# A minibinder against an IrrE N-terminal-like domain

The target is an IrrE N-terminal-like domain-containing protein from Sphingobacteriaceae, and the binder is a 92-residue miniprotein.

Target sequence: MITRNHSRSIQFIKKQVDEILQGMKLSSLPVKIEDVAKKTGLTVSPFDFEDDISGVLVIQDGKGVIGYNQSESRVRRRFTIAHELGHFVLHRELSSMFMDKGFSAIFRSANSGLSEETQILEREANTFAAYILMPDRLLKEAIDNIDFDLGSEDEIKNLAKIFDVSSQAMYYRILNSGLLKF

Starting binder: MAERLTFEAELENGERMSVEFRQSSGLPPEKVLLIFAKIFKRKKDEFSIEFLRFVLALVKQYAVSSEYREEFRELEEEFVEALRELEERRRR

Folding the sequences together gives this model.
């Protein structure tokens, strides 16, 4: 049963991200997500998926492959790789094979015909992806160096460029971070 | 919508094997298997011969009875050649 509350899962997710990044002594942006995935033992490969498939994760016999759709933009590929890495880190006990739809499905409010279990797993993988691409320490440092305004599209775009993520991903990462005073 | 998918095959030695997939894509189960089988073929060096033989057994099963049987039949031919090449390279 997967009825655990989100707050405990978020703390676990942050810890997993921190352990991975600490092992790599990460100190620069953007996070090189392909290198991160390879360090965990996964191969990252492009595929030409005919359908609206953004990514896959396959693990068998201690070997793993992250596949991404080669038609995706750079920021989309990076999020896809991070998302599938999230399934590897968080969900491999539940299954060794995942197939996932594109980035836009990630930001919908999750009543698109998926089971409650699947919605939880996808949200956890999305949280992992956001945190590993935009780690708390590096994001806090970037925000502290400016008088950041969440209502400024230009400031969000500038941060998104530094972290090499979409403006939408950056917006939600900051909104959910608790890093701003209110 | 199919979120958890299970595929099973019985091998020539009588052993039954199964694999479970999870998806958020909403594709038909046979299409999911077809896509993953193509990945297993292309990245065959990442997987054991035993697992690849299981995947081939699934491909053969669906080449007979699936709505996608023509795609599975084409894949079967390619998979047989890929596996034969891998087995020869690993033979001792």

The site centres on the target's strands. The binder's second strand pairs with the backbone of target M97 and M99, while its first helix covers a hydrophobic surface that includes target F47, F49, V56, V58 and V65. Acidic residues lie at the margins, with target E50 and D51 in a loop and target E117 in a helix.

All structures and binding effects here are model predictions, so experiments might show something different. Swaps always refer to the binder, and each mutant is built on the best design so far.

## The paired strand and the loops

The first mutant is E3Q/R22H. Binder E3 hydrogen-bonds to target S115 and T118. Binder R22 pairs with the target backbone, lies against target S95, F98 and L121, and forms a salt bridge with target E117. With E3Q/R22H in place, the binder is predicted to fall far short of the starting design. No reliable pose emerges, so lost polar contacts are only a plausible cause.

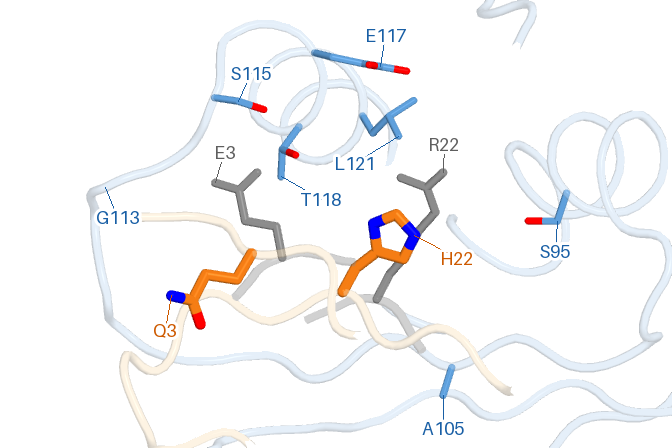
E3Q/R22H near target S115, E117, T118 and L121, with old side chains gray, new ones orange and target residues blue. Here and below, any dashes link polar atoms that lie close in one sampled model; the text follows the consensus of the predictions, so the two can differ.

L27K/I35S replaces binder L27, which touches target D51 and I53, and binder I35, which rests on target F49 and M99. Next to the starting design, this mutant is predicted to bind far worse. Its placement is uncertain, but exchanging hydrophobic side chains for polar ones probably leaves this surface poorly covered.

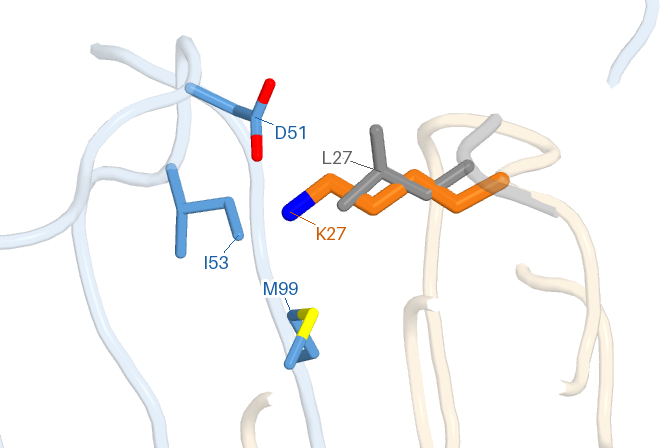
L27K laid onto the earlier design's pose, beside target D51, I53 and M99.

R22K/F47Y changes the arginine that reaches target E117, along with binder F47, which sits against target V58 and Q60. The short version: much worse predicted binding. There is no trustworthy pose to explain why, although the result warns that preserving charge and aromatic character may not be enough.

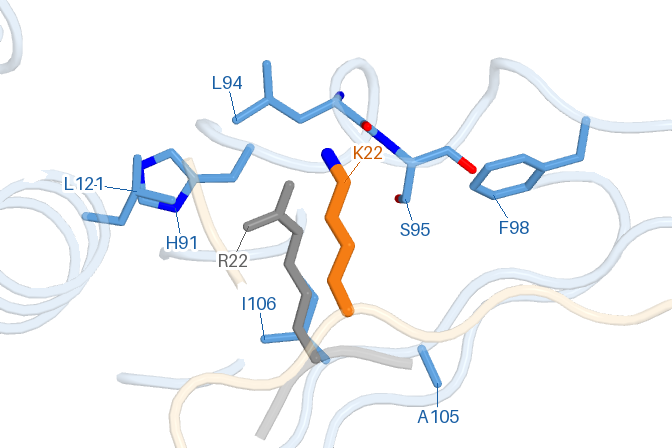
R22K among target L94, S95, F98 and L121.

E3K/F47W reverses the charge beside target S115 and T118 and enlarges the ring against target V58 and Q60. So, this mutant versus the starting design: it is expected to bind far more weakly. Again the pose is unresolved. Lost hydrogen bonds or crowding by the indole could be responsible, and the starting design stays.

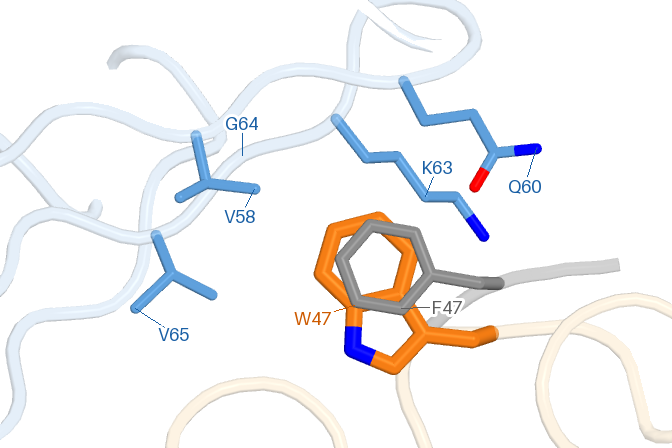
F47W beside target V58, Q60 and V65.

## The hydrophobic centre

I39F alters a first-helix residue that touches target F47, F49 and V56. With I39F in place, the binder is predicted to outperform the starting design. The ring keeps those partners and adds target S45, V65 and G67, suggesting that it fills space isoleucine leaves open. I39F is carried forward.

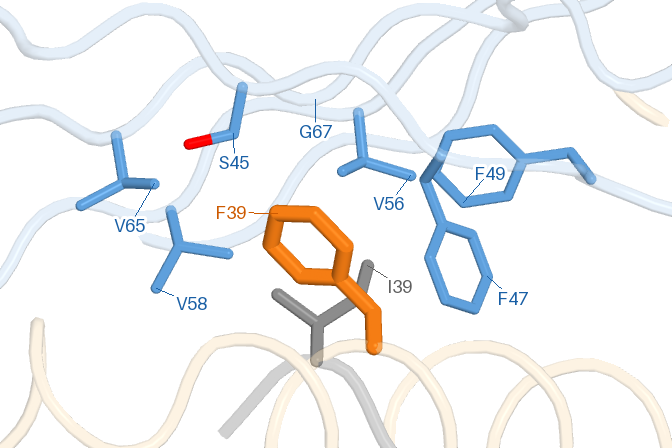
I39F with target S45, F47, F49, V56, V58, V65 and G67.

F40W enlarges the neighbouring ring, which contacts target V58 and M97. Next to the best design so far, the mutant binds worse in the model. Tryptophan reaches the same residues, so the contacts say little about why. Its extra bulk may simply fit less comfortably.

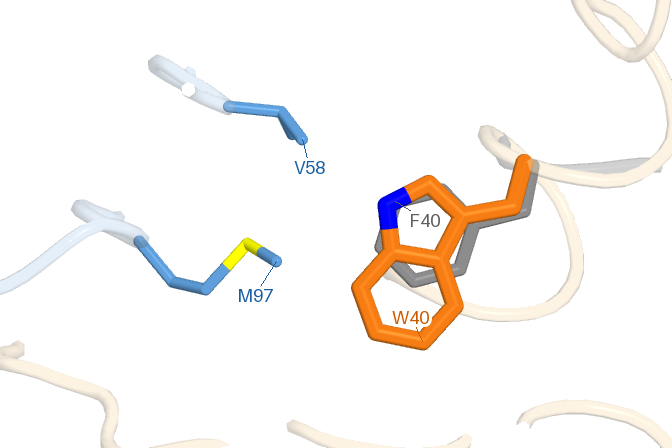
F40W beside target V58 and M97.

F21W changes a second-strand residue resting on target M97. In short, predicted binding is far worse. The tryptophan meets target A105 and F107 instead, the binder shifts, and binder E3 loses hydrogen bonds to target S115 and T118. The indole seems too large for the original arrangement.

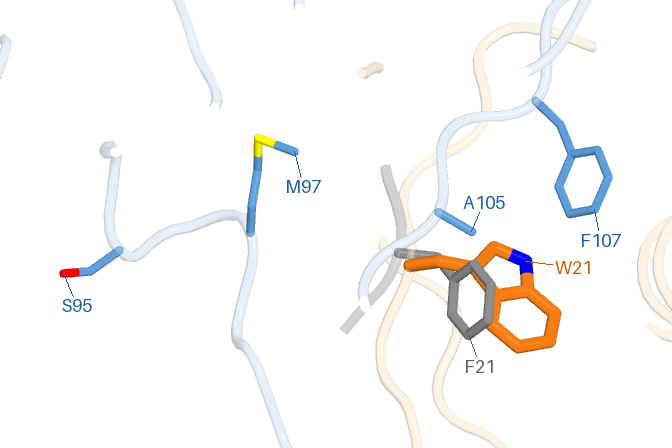
F21W with target S95, M97, A105 and F107.

F36L/F40I trims two helix residues. Binder F36 touches target V56, V58, M97 and M99, and binder F40 shares target V58 and M97. Set against the best design so far, the mutant is predicted to bind tighter. Binder L36 keeps target V56, M97 and M99, while binder I40 keeps target V58. Smaller aliphatic side chains may settle more easily around binder F39, though neither swap is tested alone. Both are carried forward.

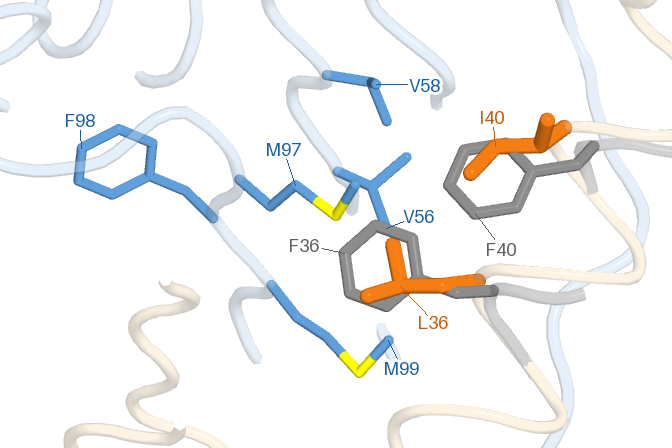
F36L/F40I facing target V56, V58, M97, F98 and M99.

L36Y/F39L puts a ring where binder L36 meets target V56, M97 and M99, and removes the one spanning target F47, F49, V56, V58, V65 and G67. With these swaps, the binder is predicted to underperform the best design so far. Binder Y36 hydrogen-bonds to the backbone of target L57, F98 and M99, but binder L39 reaches only target F47, V56 and V65. The new bonds may not repay the cost of burying a hydroxyl and losing the ring's reach.

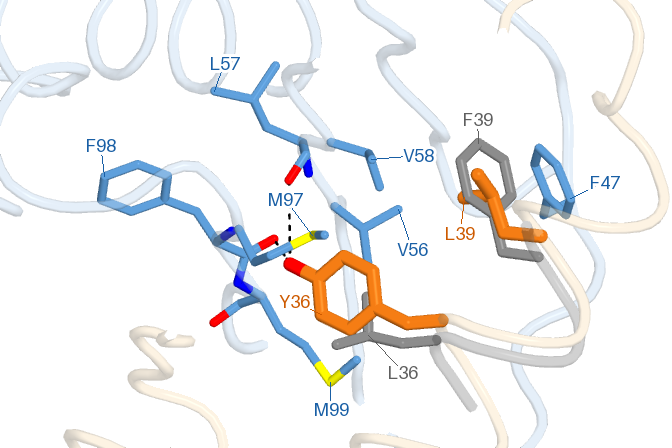
L36Y/F39L with target F47, V56, L57, V58, M97, F98 and M99.

## The charged margins

R22V/K31Q removes positive charges from binder R22, paired with target E117, and binder K31, paired with target E50 and D51. Compared with the best design so far, the mutant is expected to bind worse. Valine preserves the strand pairing and glutamine hydrogen-bonds to target D51, which points to the missing salt bridges as a likely cost.

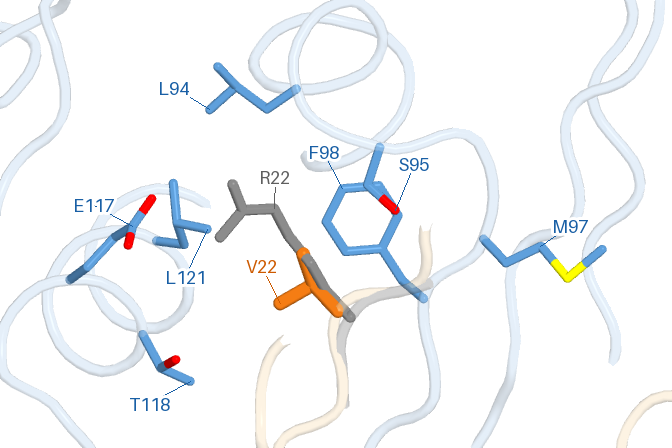
R22V near target S95, M97, F98, E117 and L121.

R4K/L27P changes binder R4, which contacts target M1, T3 and E117, and the loop leucine against target D51 and I53. The short version: likely much worse binding in the model. Lysine keeps the salt bridge to target E117 but loses the hydrogen bond to target T3, and proline only grazes target I53. Proline may also distort the loop, though the two effects cannot be separated.

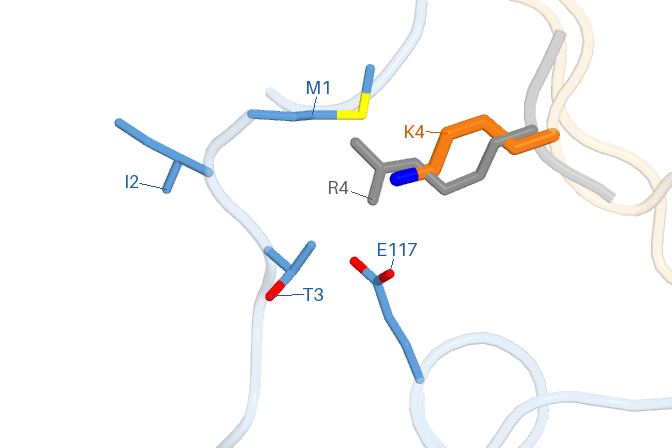
R4K with target M1, I2, T3 and E117.

In S48R/F51Q, the old serine just brushes target D61, while the old phenylalanine covers target V58, Q60 and M97. So, this mutant versus the best design so far: predicted binding is far weaker. Arginine gains a salt bridge to target D61 and glutamine hydrogen-bonds to target Q60, but the ring's contacts with target V58 and M97 vanish. That hydrophobic cover probably matters more than the polar gains.

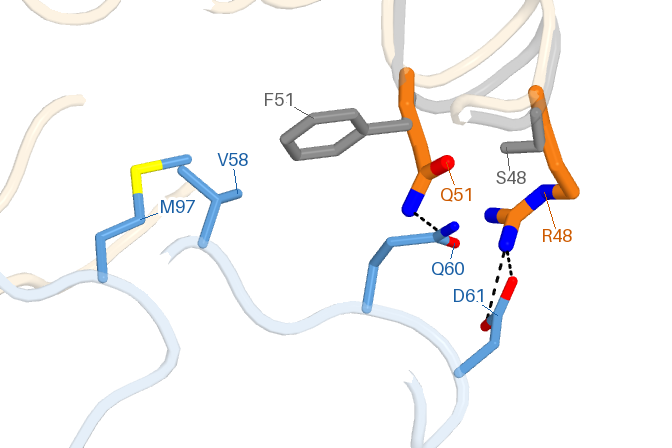
S48R/F51Q beside target V58, Q60, D61 and M97.

K38R/R42G changes binder K38, in faint contact with target F47 and E50, and binder R42, which leans on target F47. With both in place, the binder is predicted to roughly match the best design so far. Binder R38 forms a salt bridge with target E50, while glycine hardly reaches target F47. Gain and loss may cancel, or both may be minor. Neither swap is kept.

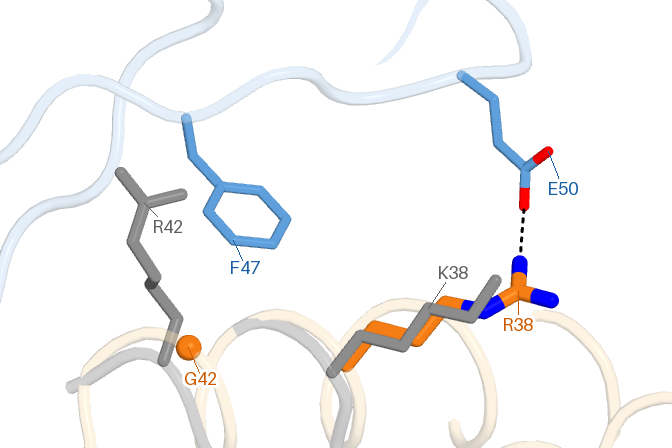
K38R/R42G near target F47 and E50.

R22D/L27N reverses the charge facing target E117 and replaces the leucine on target D51 and I53. Next to the best design so far, the mutant is computed to bind worse. Aspartate forms a salt bridge with target R4 but loses the strand pairing, and asparagine makes little contact. The binder's own R4 also loses target E117 and sits near target R4, so repulsion may add to the cost.

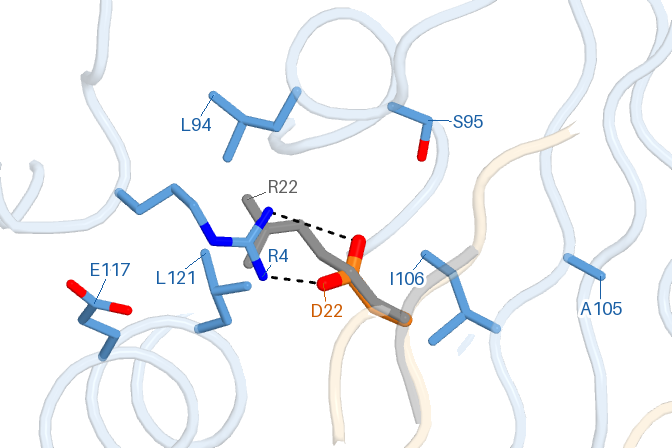
R22D with target R4, L94, S95, E117 and L121.

R22L/L27K replaces the same arginine by target E117 and the same leucine by target I53. In brief, the prediction is worse binding. Binder L22 keeps the strand pairing and touches target L94, S95 and F98, while binder K27 forms salt bridges with target E50 and D52. These apparently do not make up for the arginine's contacts with target I2, E117 and L121.

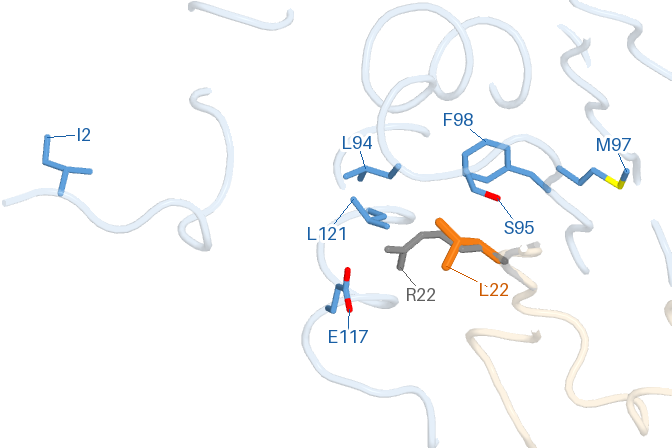
R22L among target I2, L94, S95, F98, E117 and L121.

## The strand surface and its rim

F21V/K43T shrinks binder F21, which lies over target M97, F98 and M99, and binder K43, which hydrogen-bonds to target S45. Weighed against the best design so far, the mutant is predicted to bind tighter. Valine retains target M97, threonine meets target V65, and binder F39 regains contact with target S45. Valine's preference for strands may help, as may the room left by lysine. Both swaps are carried forward, with their separate shares unknown.

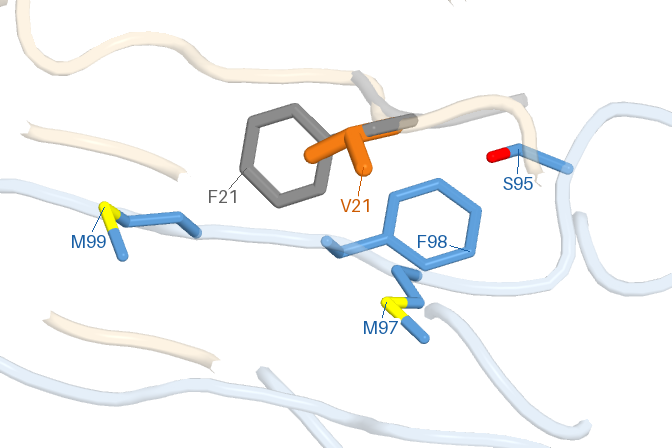
F21V beside target S95, M97, F98 and M99.

F39Q replaces the ring that touches target S45, F47, F49, V56, V58, V65 and G67. With F39Q in place, the binder is expected to underperform the best design so far. Glutamine hydrogen-bonds to target S45 and otherwise touches only target V56, probably a poor exchange for broad hydrophobic contact.

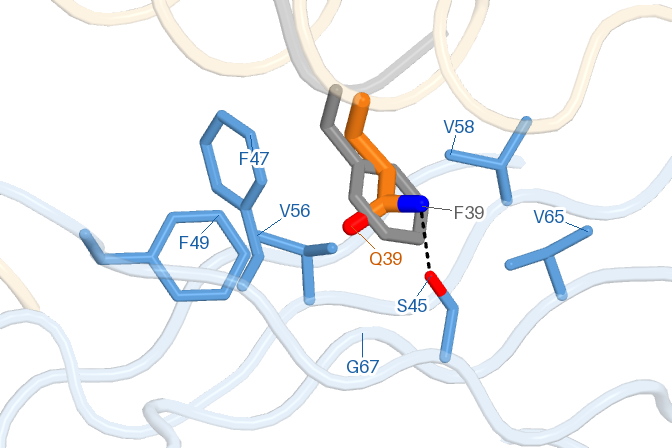
F39Q with target S45, F47, F49, V56, V58, V65 and G67.

L27H/R42K changes the leucine against target D51 and I53 and the arginine against target F47. Next to the best design so far, the mutant is predicted to bind about equally well. Both new residues keep those contacts, with histidine adding a hydrogen bond to target D52 and lysine one to the backbone of target P46. Binder S24 loses its bond to target D100, perhaps offsetting the gains. Neither swap is kept.

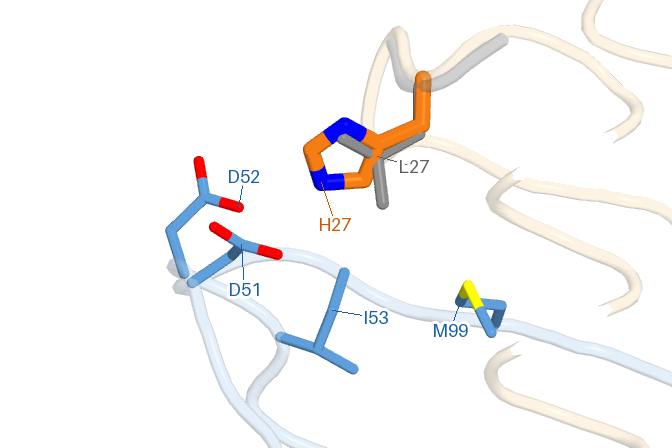
L27H near target D51, D52, I53 and M99.

## The whole interface

The best design overall carries F21V/F36L/I39F/F40I/K43T. Its interface is confidently modelled, and it is predicted to bind far better than the start.

Final binder: MAERLTFEAELENGERMSVEVRQSSGLPPEKVLLILAKFIKRTKDEFSIEFLRFVLALVKQYAVSSEYREEFRELEEEFVEALRELEERRRR

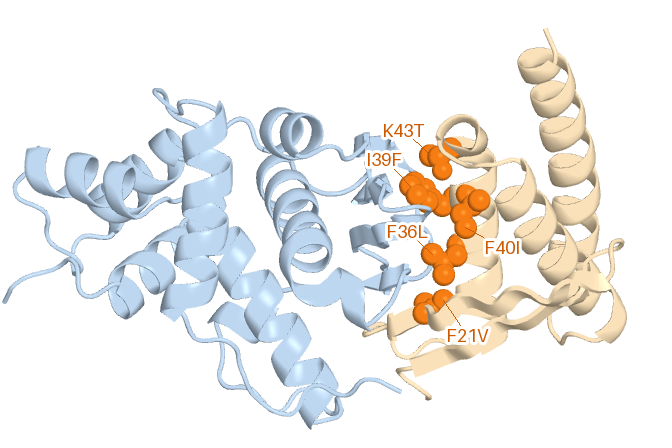
The final complex, with the target pale blue, the binder pale orange and side chains that differ from the start shown as orange spheres.

The predictions favor a binder that pairs a strand with target M97 and M99 and covers the adjoining hydrophobic surface with side chains of suitable size. Binder position 39 does best with phenylalanine, which reaches from target F49 to V65. Around it, the favored combination is more compact: valine at binder position 21, leucine at 36, isoleucine at 40 and threonine at 43. Binder I35, F47 and F51 complete the hydrophobic cover and appear worth keeping, although that evidence comes from paired swaps.

At the margins, also judged from paired swaps, the predictions favor arginine at binder position 22, where it combines strand pairing, nonpolar contact and a salt bridge to target E117. The best design also retains the polar contacts of binder E3, R4 and K31. Binder position 27 suits a residue that lies against target D51 and I53, such as leucine or histidine, while positions 38 and 42 appear tolerant. The predictions argue against tryptophan at binder positions 21 and 40, an acid at 22, and giving up hydrophobic cover for an extra hydrogen bond or salt bridge.